The target is bacterial peptide methionine sulfoxide reductase MsrA.

Target sequence: MAGISCSTSHAAPSGFPAPPAEQPAGVEAVNEEGEAVAVLAGGCFWCTEAVFERLAGVKTVVSGYAGGTAEDADYKKVSGGLTEHAEAIKIVYDPAQTRFLDLLEVFFAVAHNPTHVNRQGNDHGPQYRSAVFYANDAQKAAAEAYIQEIDASGVYPDPVATKMEPLNRFYEAEPYHQDYAANNPDNPYVRGVGQPKVDKLEKSFPERLKK

Starting minibinder: MKTKEELIDEIVKLVEKNFGESEEIEKKISKLKKHISKYDEEELRIYLGMLKKIFDFYNIMVKGEIKKNQ

Co-folded model of the target and the binder:
């Protein structure tokens, strides 16, 4: 949406590290209904939304803003680079079907280039930064440990630049952003930037897709 | 061929056009100028092009939301 950018043809190199088989206790941020939440920022939320809404165990993916104030949770301000917000998604999922760290595997391997600093491809600005908005200390620690494994593996030529930020509040974006990629498959940005990430998901993790 | 300063000025004018005048907006623009002053000319050209597309999209969607709700 933000601009013309190249596809991330090198985002999922062969041998990408799997997360630990055993996820640390307390990582899942579970609500009273048994649903877990993760809030991730990996560039334009149309693209990240399109990837994560395809995964089995994911109930909803909401496009929005995190890291800034309530007054600044406005698309025009955020996309203009005038706020502390990142474009982010809130993933509501069934922790019996998928795990926080399994979502992070998709995030780091498929959904964006996590080595880009304050941008994602040609989408420049801190609103397009890579970030994990952790809901608790266990999420923060688990994400940091996984980032260390990814860096140690050498699958990327540069270090992972993902910021660990506390999730104070997630602000849902305007209705016209929700499901934008799904509703507008012929949009040039969706086809040129978003669709390659969905294609990579389907090739890299076909067993994790919704049926 | 535009200089770095000309590109920054064009970015600022585009943002001012889209947000209008207020003390709050002037403070935010001042912060933006500090941030983008670290970009080189190529990055500034990409940033300017990105903003134009974003603001065009925003104006289209605002008009679409108004019509859809009427």
């Amino acid at each position: 949406m933000a601009g013309i950018s190249c596809s991330t043809s090198h985002a999922a190199p062969s041998g990408f590290p799997a997360p630990p088989a055993e996820q640390p206790a307390g990582v899942e941020a579970v609500n009273e209904e048994g649903e877990a939440v993760a809030v991730l920022a990996g560039g334009c939320f149309w693209c990240t939304e399109a990837v994560f809404e395809r995964l089995a165990g994911v109930k909803t993916v909401v496009s929005g803003y995190a890291g800034g104030t309530a007054e600044d949770a406005d698309y025009k301000k955020v996309s203009g680079g005038l706020t502390e917000h990142a474009e982010a998604i809130k993933i509501v999922y069934d922790p019996a079907q998928t795990r926080f760290l399994d979502l992070l595997e998709v995030f780091f391997a498929v959904a964006h280039n996590p080595t880009h600093v304050n941008r994602q491809g040609n989408d420049h600005g801190p609103q397009y930064r890579s970030a994990v908005f952790y809901a608790n200390d266990a999420q923060k620690a688990a994400a940091e440990a996984y980032i260390q494994e990814i860096d140690a593996s050498g699958v990327y030529p540069d270090p992972v630049a993902t910021k660990m930020e506390p999730l104070n509040r997630f602000y849902e974006a305007e209705p016209y952003h929700q499901d934008y990629a799904a509703n507008n498959p012929d949009n040039p940005y969706v086809r040129g930037v978003g669709q390659p990430k969905v294609d990579k998901l389907e090739k890299s993790f076909p067993e994790r897709l919704k049926k | 061929m535009k200089t770095k300063e000309e590109l920054i000025d064009e970015i600022v004018k585009l943002v001012e056009k889209n947000f209008g005048e207020s003390e709050e907006i002037e403070k935010k623009i001042s912060k933006l100028k500090k941030h983008i002053s670290k970009y080189d000319e190529e990055e500034l050209r990409i940033y300017l092009g990105m903003l134009k597309k974003i603001f065009d999209f925003y104006n289209i969607m605002v008009k679409g939301e108004i019509k859809k709700n009427q």

All structures here are computed, and every effect on binding is a prediction that no experiment has checked.

The first candidate changes I to V at position 54, in the binder's third helix. Honestly, this mutant looks like an improvement in predicted binding. I54 rests against target Y75 and S79, while the smaller valine keeps only S79, and binder H35 picks up target N118. Trimming the side chain may let the binder settle more comfortably. V54 goes into the working design.

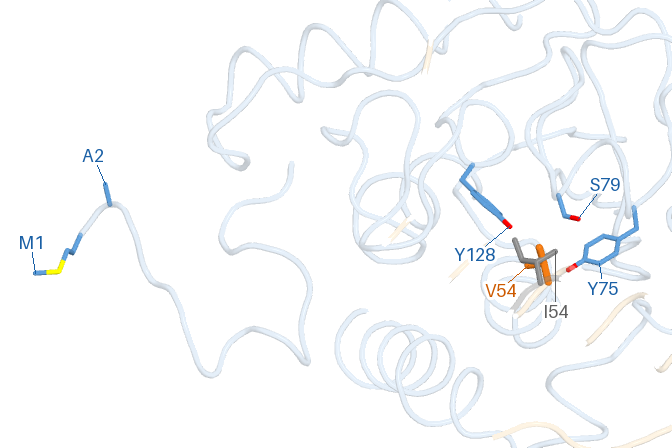
I to V at position 54 near target Y75, S79 and Y128, with the old side chain gray, the new one orange and target residues blue. Only one of the repeated predictions is pictured each time, with dashes for its possible hydrogen bonds; a bond that most other predictions lack is treated as absent in the text.

Next come V to T at position 15 and F to V at position 19, both in helix 1. Predicted binding strength seems far lower than for the working design. Both positions still touch target L82, but V19 loses target K77, as does the salt bridge from binder E24. Thinner hydrophobic cover could be responsible, though neither mutation is isolated. Both are dropped.

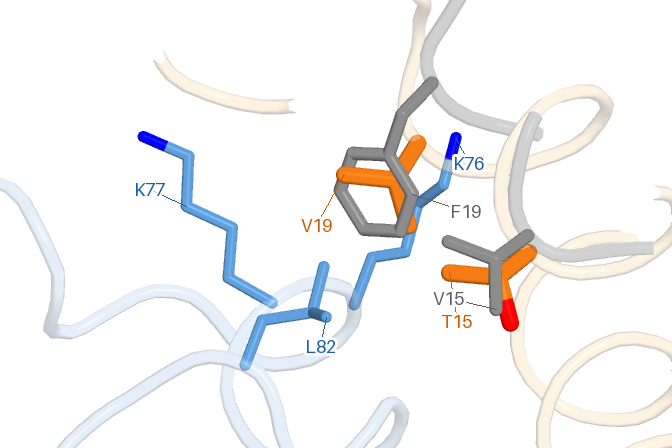
V to T at position 15 and F to V at position 19, with target K76, K77 and L82.

For the variant with I to D at position 46, in helix 3, the modeled interface binds about the same. The isoleucine lies against target N122, whereas the aspartate lies against H124. That looks like an even trade along a polar loop, and the working design keeps I46.

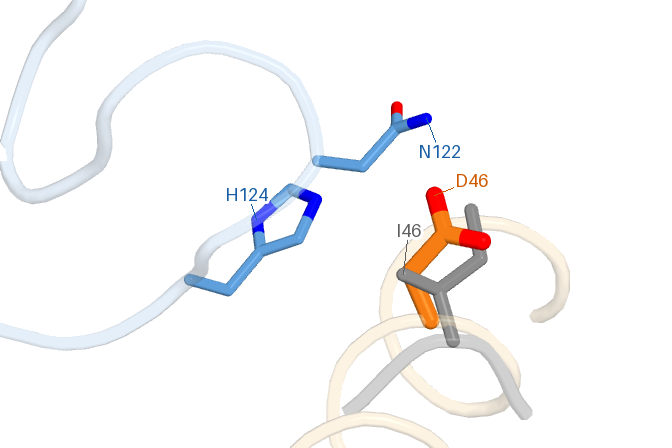
I to D at position 46, beside target N122 and H124.

The computed verdict on F to E at position 57 plus Y to F at position 58, in helix 3, is sharply reduced binding. Binder F57 normally sits among target W46, Y75, Y176, H177 and Y180, with binder Y58 against Y75 and K76. The mutant cannot be placed reliably on the target. Putting a charge into that aromatic cluster is the likely problem, but the lost hydroxyl could contribute. Neither mutation stays.

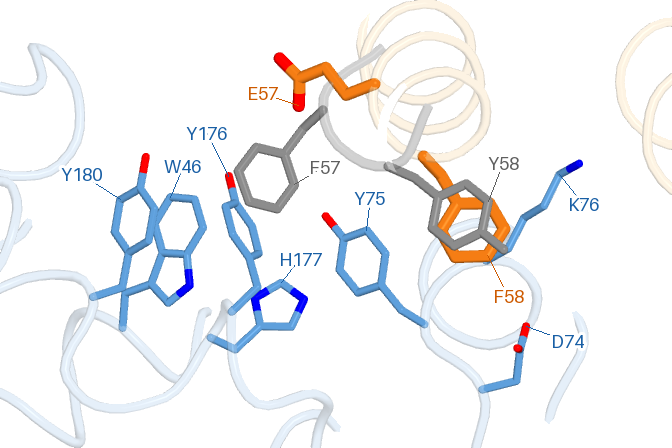
F to E at position 57 and Y to F at position 58, among target W46, Y75, K76, Y176, H177 and Y180.

With K to Y at position 28 and L to M at position 32 in helix 2, the binder is predicted to underperform the working design badly. K28 forms a salt bridge with target D72 and a hydrogen bond to the backbone of L82, a residue that both original side chains press against. No dependable bound arrangement emerges, so blaming the missing charge is only an inference. The pair is discarded.

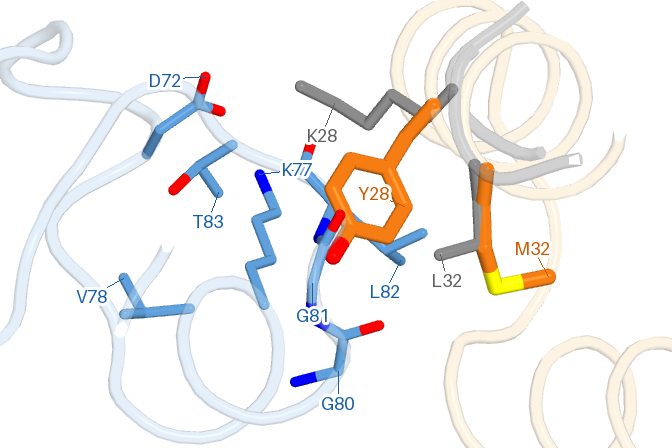
K to Y at position 28 and L to M at position 32, overlaid on the earlier pose near target D72 and L82.

Expected binding, given E to L at position 43 in helix 3, drops. Leucine makes fuller contact with target H124, which the glutamate only grazes. However, binder Y39 loses its packing against H124, and binder H35 loses target N118 and P126. The local gain seems to come at the neighbors' expense, so E43 stays.

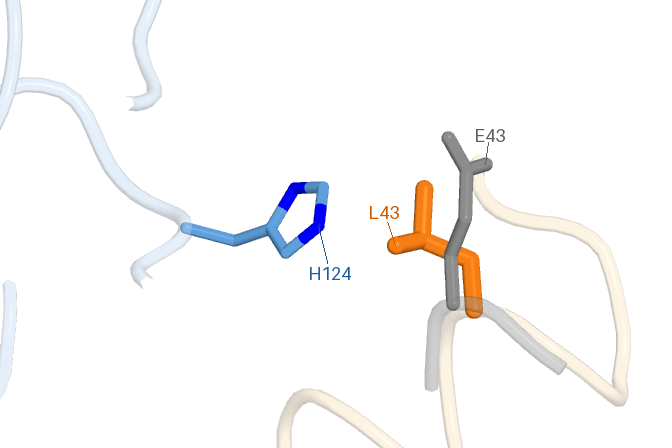
E to L at position 43, next to target H124.

Another candidate combines F to D at position 19 with Y to T at position 39. Honestly, the prediction looks like a big step backward. F19 covers target K76, K77 and L82, while Y39, in a binder loop, touches target H124 and hydrogen-bonds to the G125 backbone. The mutant has no trustworthy placement, perhaps because it weakens two separate patches at once, and it is set aside.

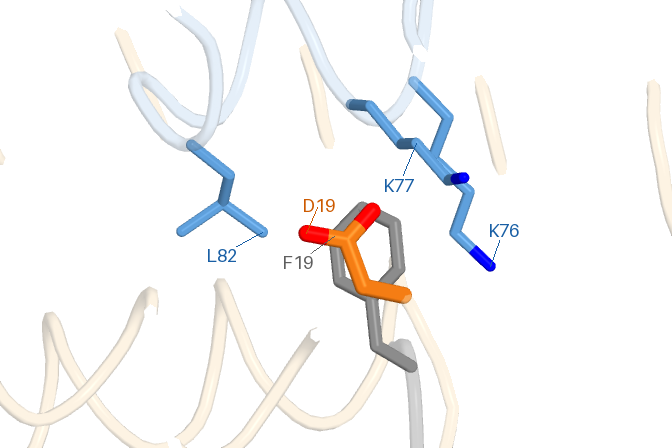
F to D at position 19, overlaid on the earlier pose by target K76, K77 and L82.

For H to R at position 35 with K to R at position 53, computed binding strength seems higher than for the working design. In helix 2, R35 keeps histidine's contact with target P126 and trades N118 for a hydrogen bond to the G81 backbone. In helix 3, K53 has no consistent partner, but R53 forms a salt bridge with target D123 and leans on Y189. Arginine's reach and broad charged tip plausibly help, though the credit cannot be divided. Both are carried forward.

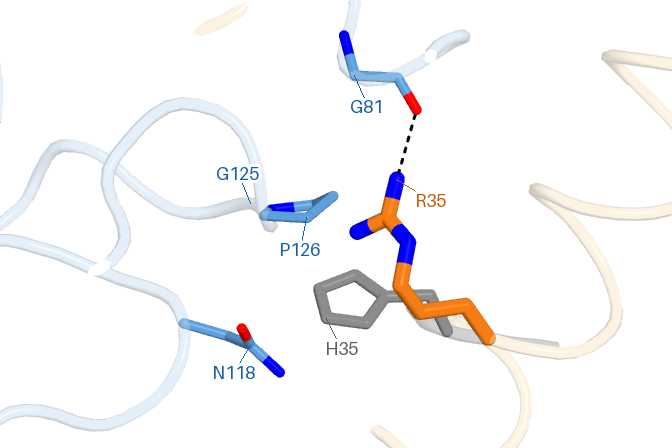
H to R at position 35, with target G81, N118, G125 and P126.

With R to Y at position 35 and Y to H at position 47, the modeled interface binds worse. Y35 touches target N118 and P126 but lacks arginine's bond to G81. H47, in helix 3, still meets target H124 but gives up tyrosine's bond to the G80 backbone. Losing these hydrogen bonds may explain the decline, and R35 and Y47 remain.

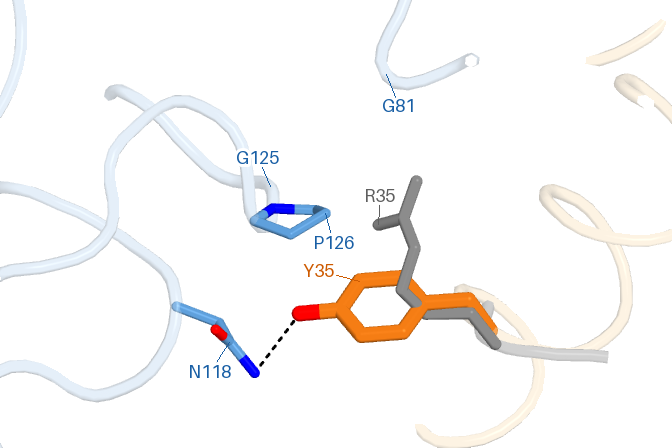
R to Y at position 35, near target G81, N118 and P126.

The predicted verdict on F to V at position 19 together with I to D at position 46 is improved binding. V19 retains target K76, K77 and L82, while D46 keeps target N122 and adds packing and a hydrogen bond with H124. That may outweigh the loss of salt bridges from binder E24 and K31 and of K28's bond to the target backbone. Both mutations join the working design. Each appears earlier without a gain, so their value seems to depend on the surrounding sequence.

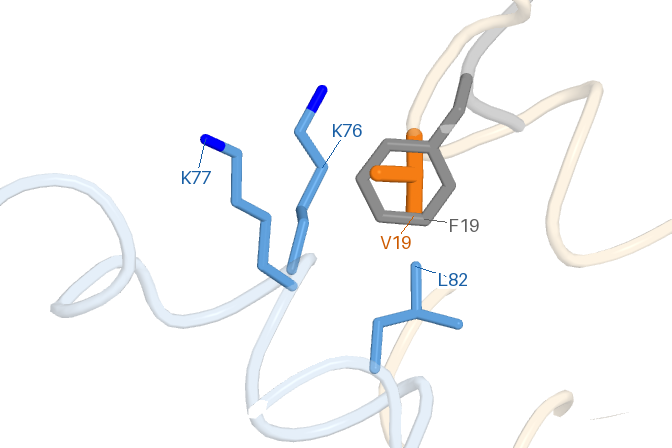
F to V at position 19, against target K76, K77 and L82.

With Y to Q at position 39 in place, the binder is expected to underperform the working design. The tyrosine lies against target H124, whereas glutamine finds no lasting partner. Binder D46 also loses target N122, and binder F55 loses K76. The ring probably helps seat this loop, and it is retained.

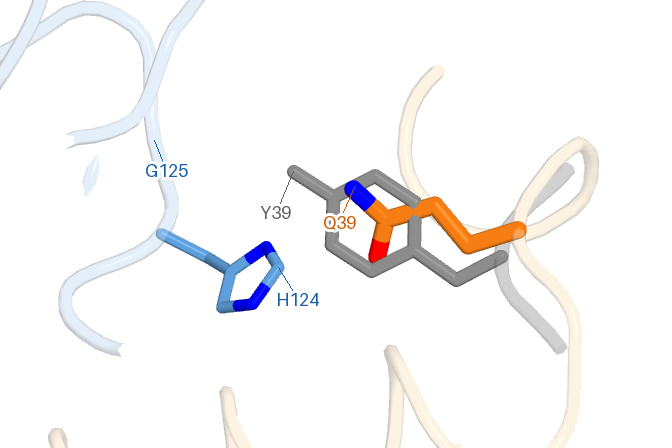
Y to Q at position 39, beside target H124 and G125.

Predicted binding, given E to L at position 65 near the end of helix 3, stays about level. Glutamate only brushes target Y176 and leucine makes no stable contact, so there seems little to gain or lose. The mutation is not adopted.

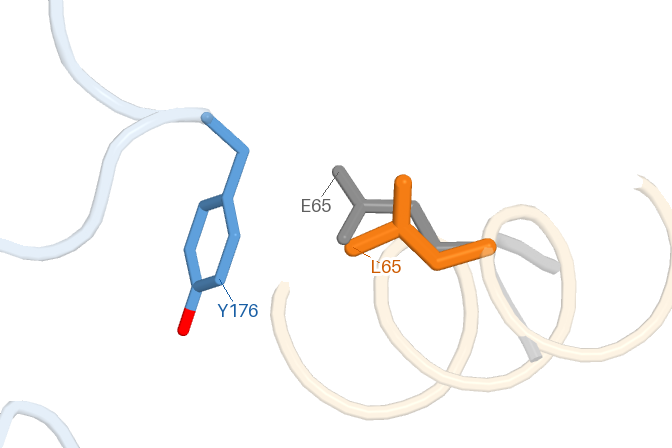
E to L at position 65, with target Y176.

Then come I to L at position 29, in helix 2, and E to Q at position 65. Honestly, this mutant looks like a wash in the prediction. Either residue at 29 just skims target L82, and Q65 has no regular partner. Binder V15 gains target G80 while binder Y39 loses H124, possibly canceling out. The working design is unchanged.

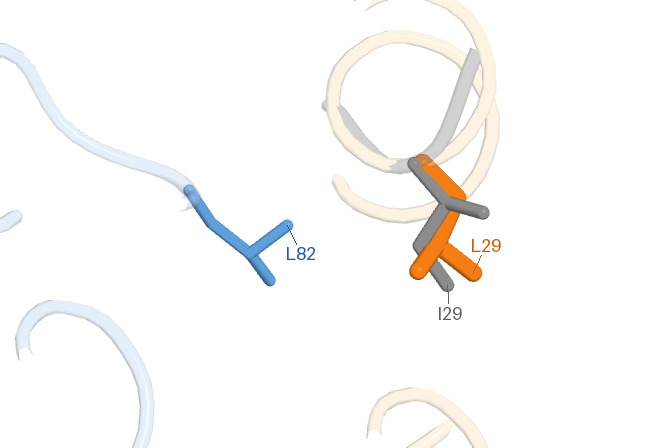
I to L at position 29, near target L82.

Modeled binding strength for K to F at position 28 seems far lower than for the working design. Phenylalanine still contacts target L82 but cannot replace the salt bridge to D72. Binder D46 and L51 also lose packing against target H124 and G80, respectively. This single mutation suggests that lysine's charge matters here, and K28 stays.

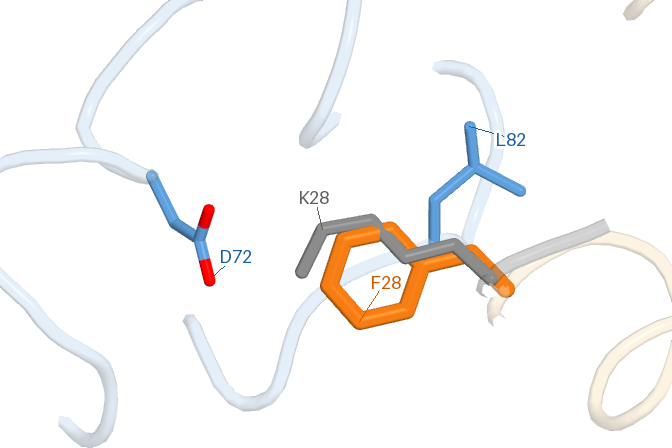
K to F at position 28, with target D72 and L82.

For I to M at position 29, the computed interface binds much as before. Methionine, like isoleucine, hardly reaches target L82. Elsewhere, target K77 regains its salt bridge to binder E24 but loses binder V19, and binder D46 loses packing against H124. With no clear benefit, I29 remains.

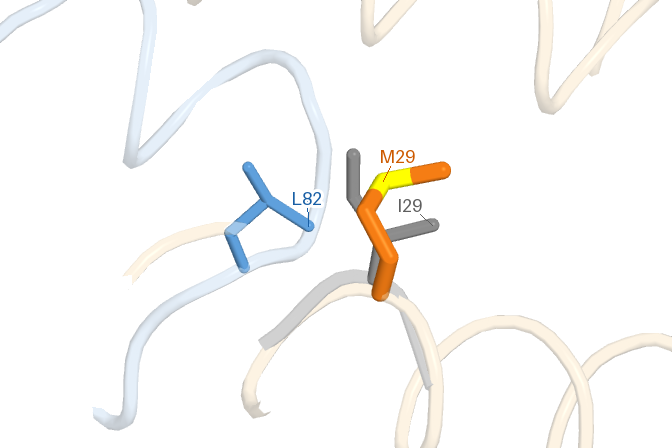
I to M at position 29, beside target L82.

The verdict on R to L at position 35 is essentially unchanged predicted binding. Leucine keeps target P126 without the hydrogen bond to G81, and binder V54 gains target Y75. That bond therefore looks dispensable, which hints that positions 53 and 47 matter in the earlier pairs involving position 35. The working design keeps R35.

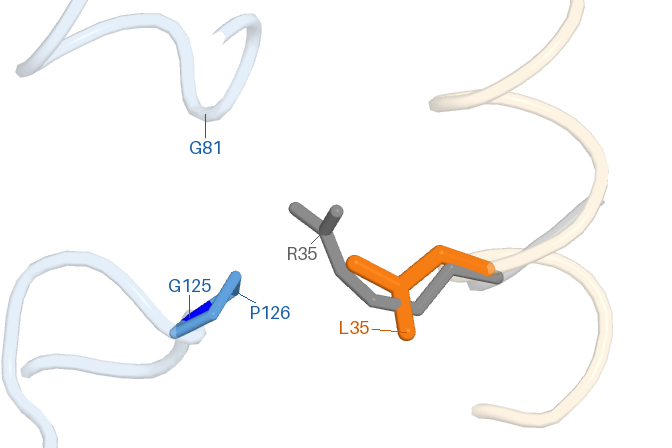
R to L at position 35, by target G81, G125 and P126.

With K to Q at position 28 and L to Q at position 32, the binder is predicted to underperform the working design. Both glutamines still touch target L82. Q28 replaces the salt bridge to target D72 with a hydrogen bond, and Q32 adds one to the G80 backbone. These neutral bonds apparently do not repay the loss of a charge pair and a hydrophobic side chain. Neither mutation is kept.

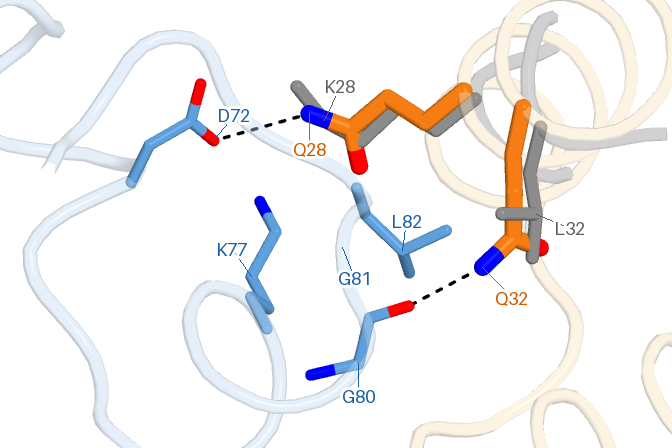
K to Q at position 28 and L to Q at position 32, with target D72, G80 and L82.

Computed binding, given I to R at position 25 and L to Y at position 32 in helix 2, drops steeply. R25 loses isoleucine's faint contact with target K77. Y32 keeps target L82, adds G81 and hydrogen-bonds to the G80 backbone, but binder K28 loses L82 and binder V19 loses K76. The larger ring may crowd this patch, or arginine may disturb the binder's own packing. The pair is rejected.

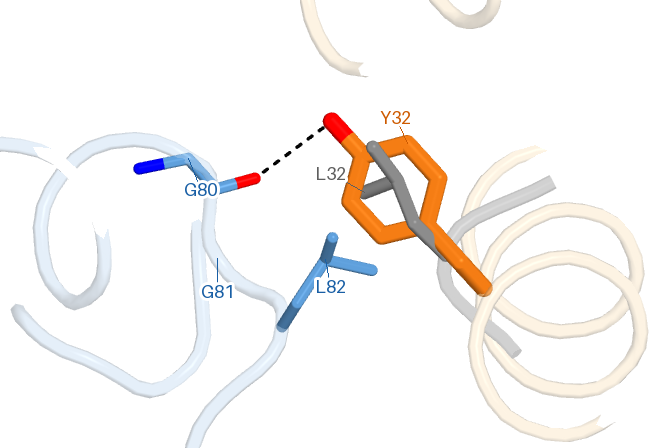
L to Y at position 32, near target G80, G81 and L82.

The best design overall carries V19, R35, D46, R53 and V54. It is predicted to bind far better than the starting design, and its interface is modeled with confidence.

Final sequence: MKTKEELIDEIVKLVEKNVGESEEIEKKISKLKKRISKYDEEELRDYLGMLKRVFDFYNIMVKGEIKKNQ

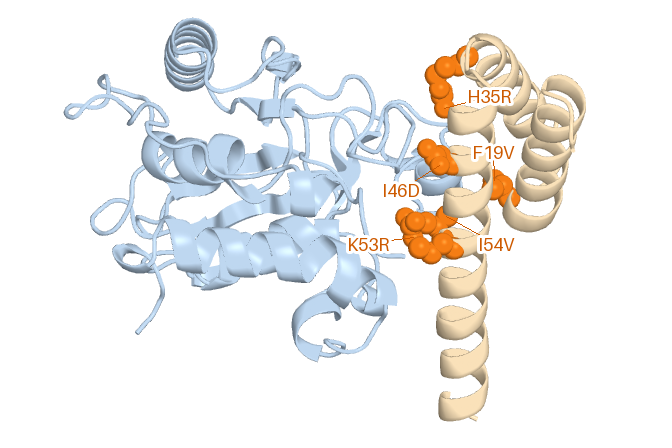
The whole final complex, with the target pale blue, the binder pale orange and side chains that differ from the start as orange spheres.

So what does MsrA want from a binder? The predictions favor an aromatic residue at binder position 57, nestled among target W46, Y75, Y176, H177 and Y180, with binder Y58 alongside and a compact valine at 54. They favor positive charges opposite the target's aspartates: K28 for D72 and, less directly tested, R53 for D123. Around target L82, they favor moderately sized hydrophobic residues at binder positions 15, 19 and 32. Around target H124, they favor tyrosines at 39 and 47, the latter also bonding to the target's G80 backbone, with D46 fitting well in the final combination.

Position 35 accepts either arginine or leucine against target P126, and positions 29 and 65 make little difference among the residues tried. The predictions argue against removing the charge at 28 or the ring at 39, and against leucine at 43. On the evidence of paired mutations, they also discourage acidic residues at 19 or 57 and polar or bulky ones at 32.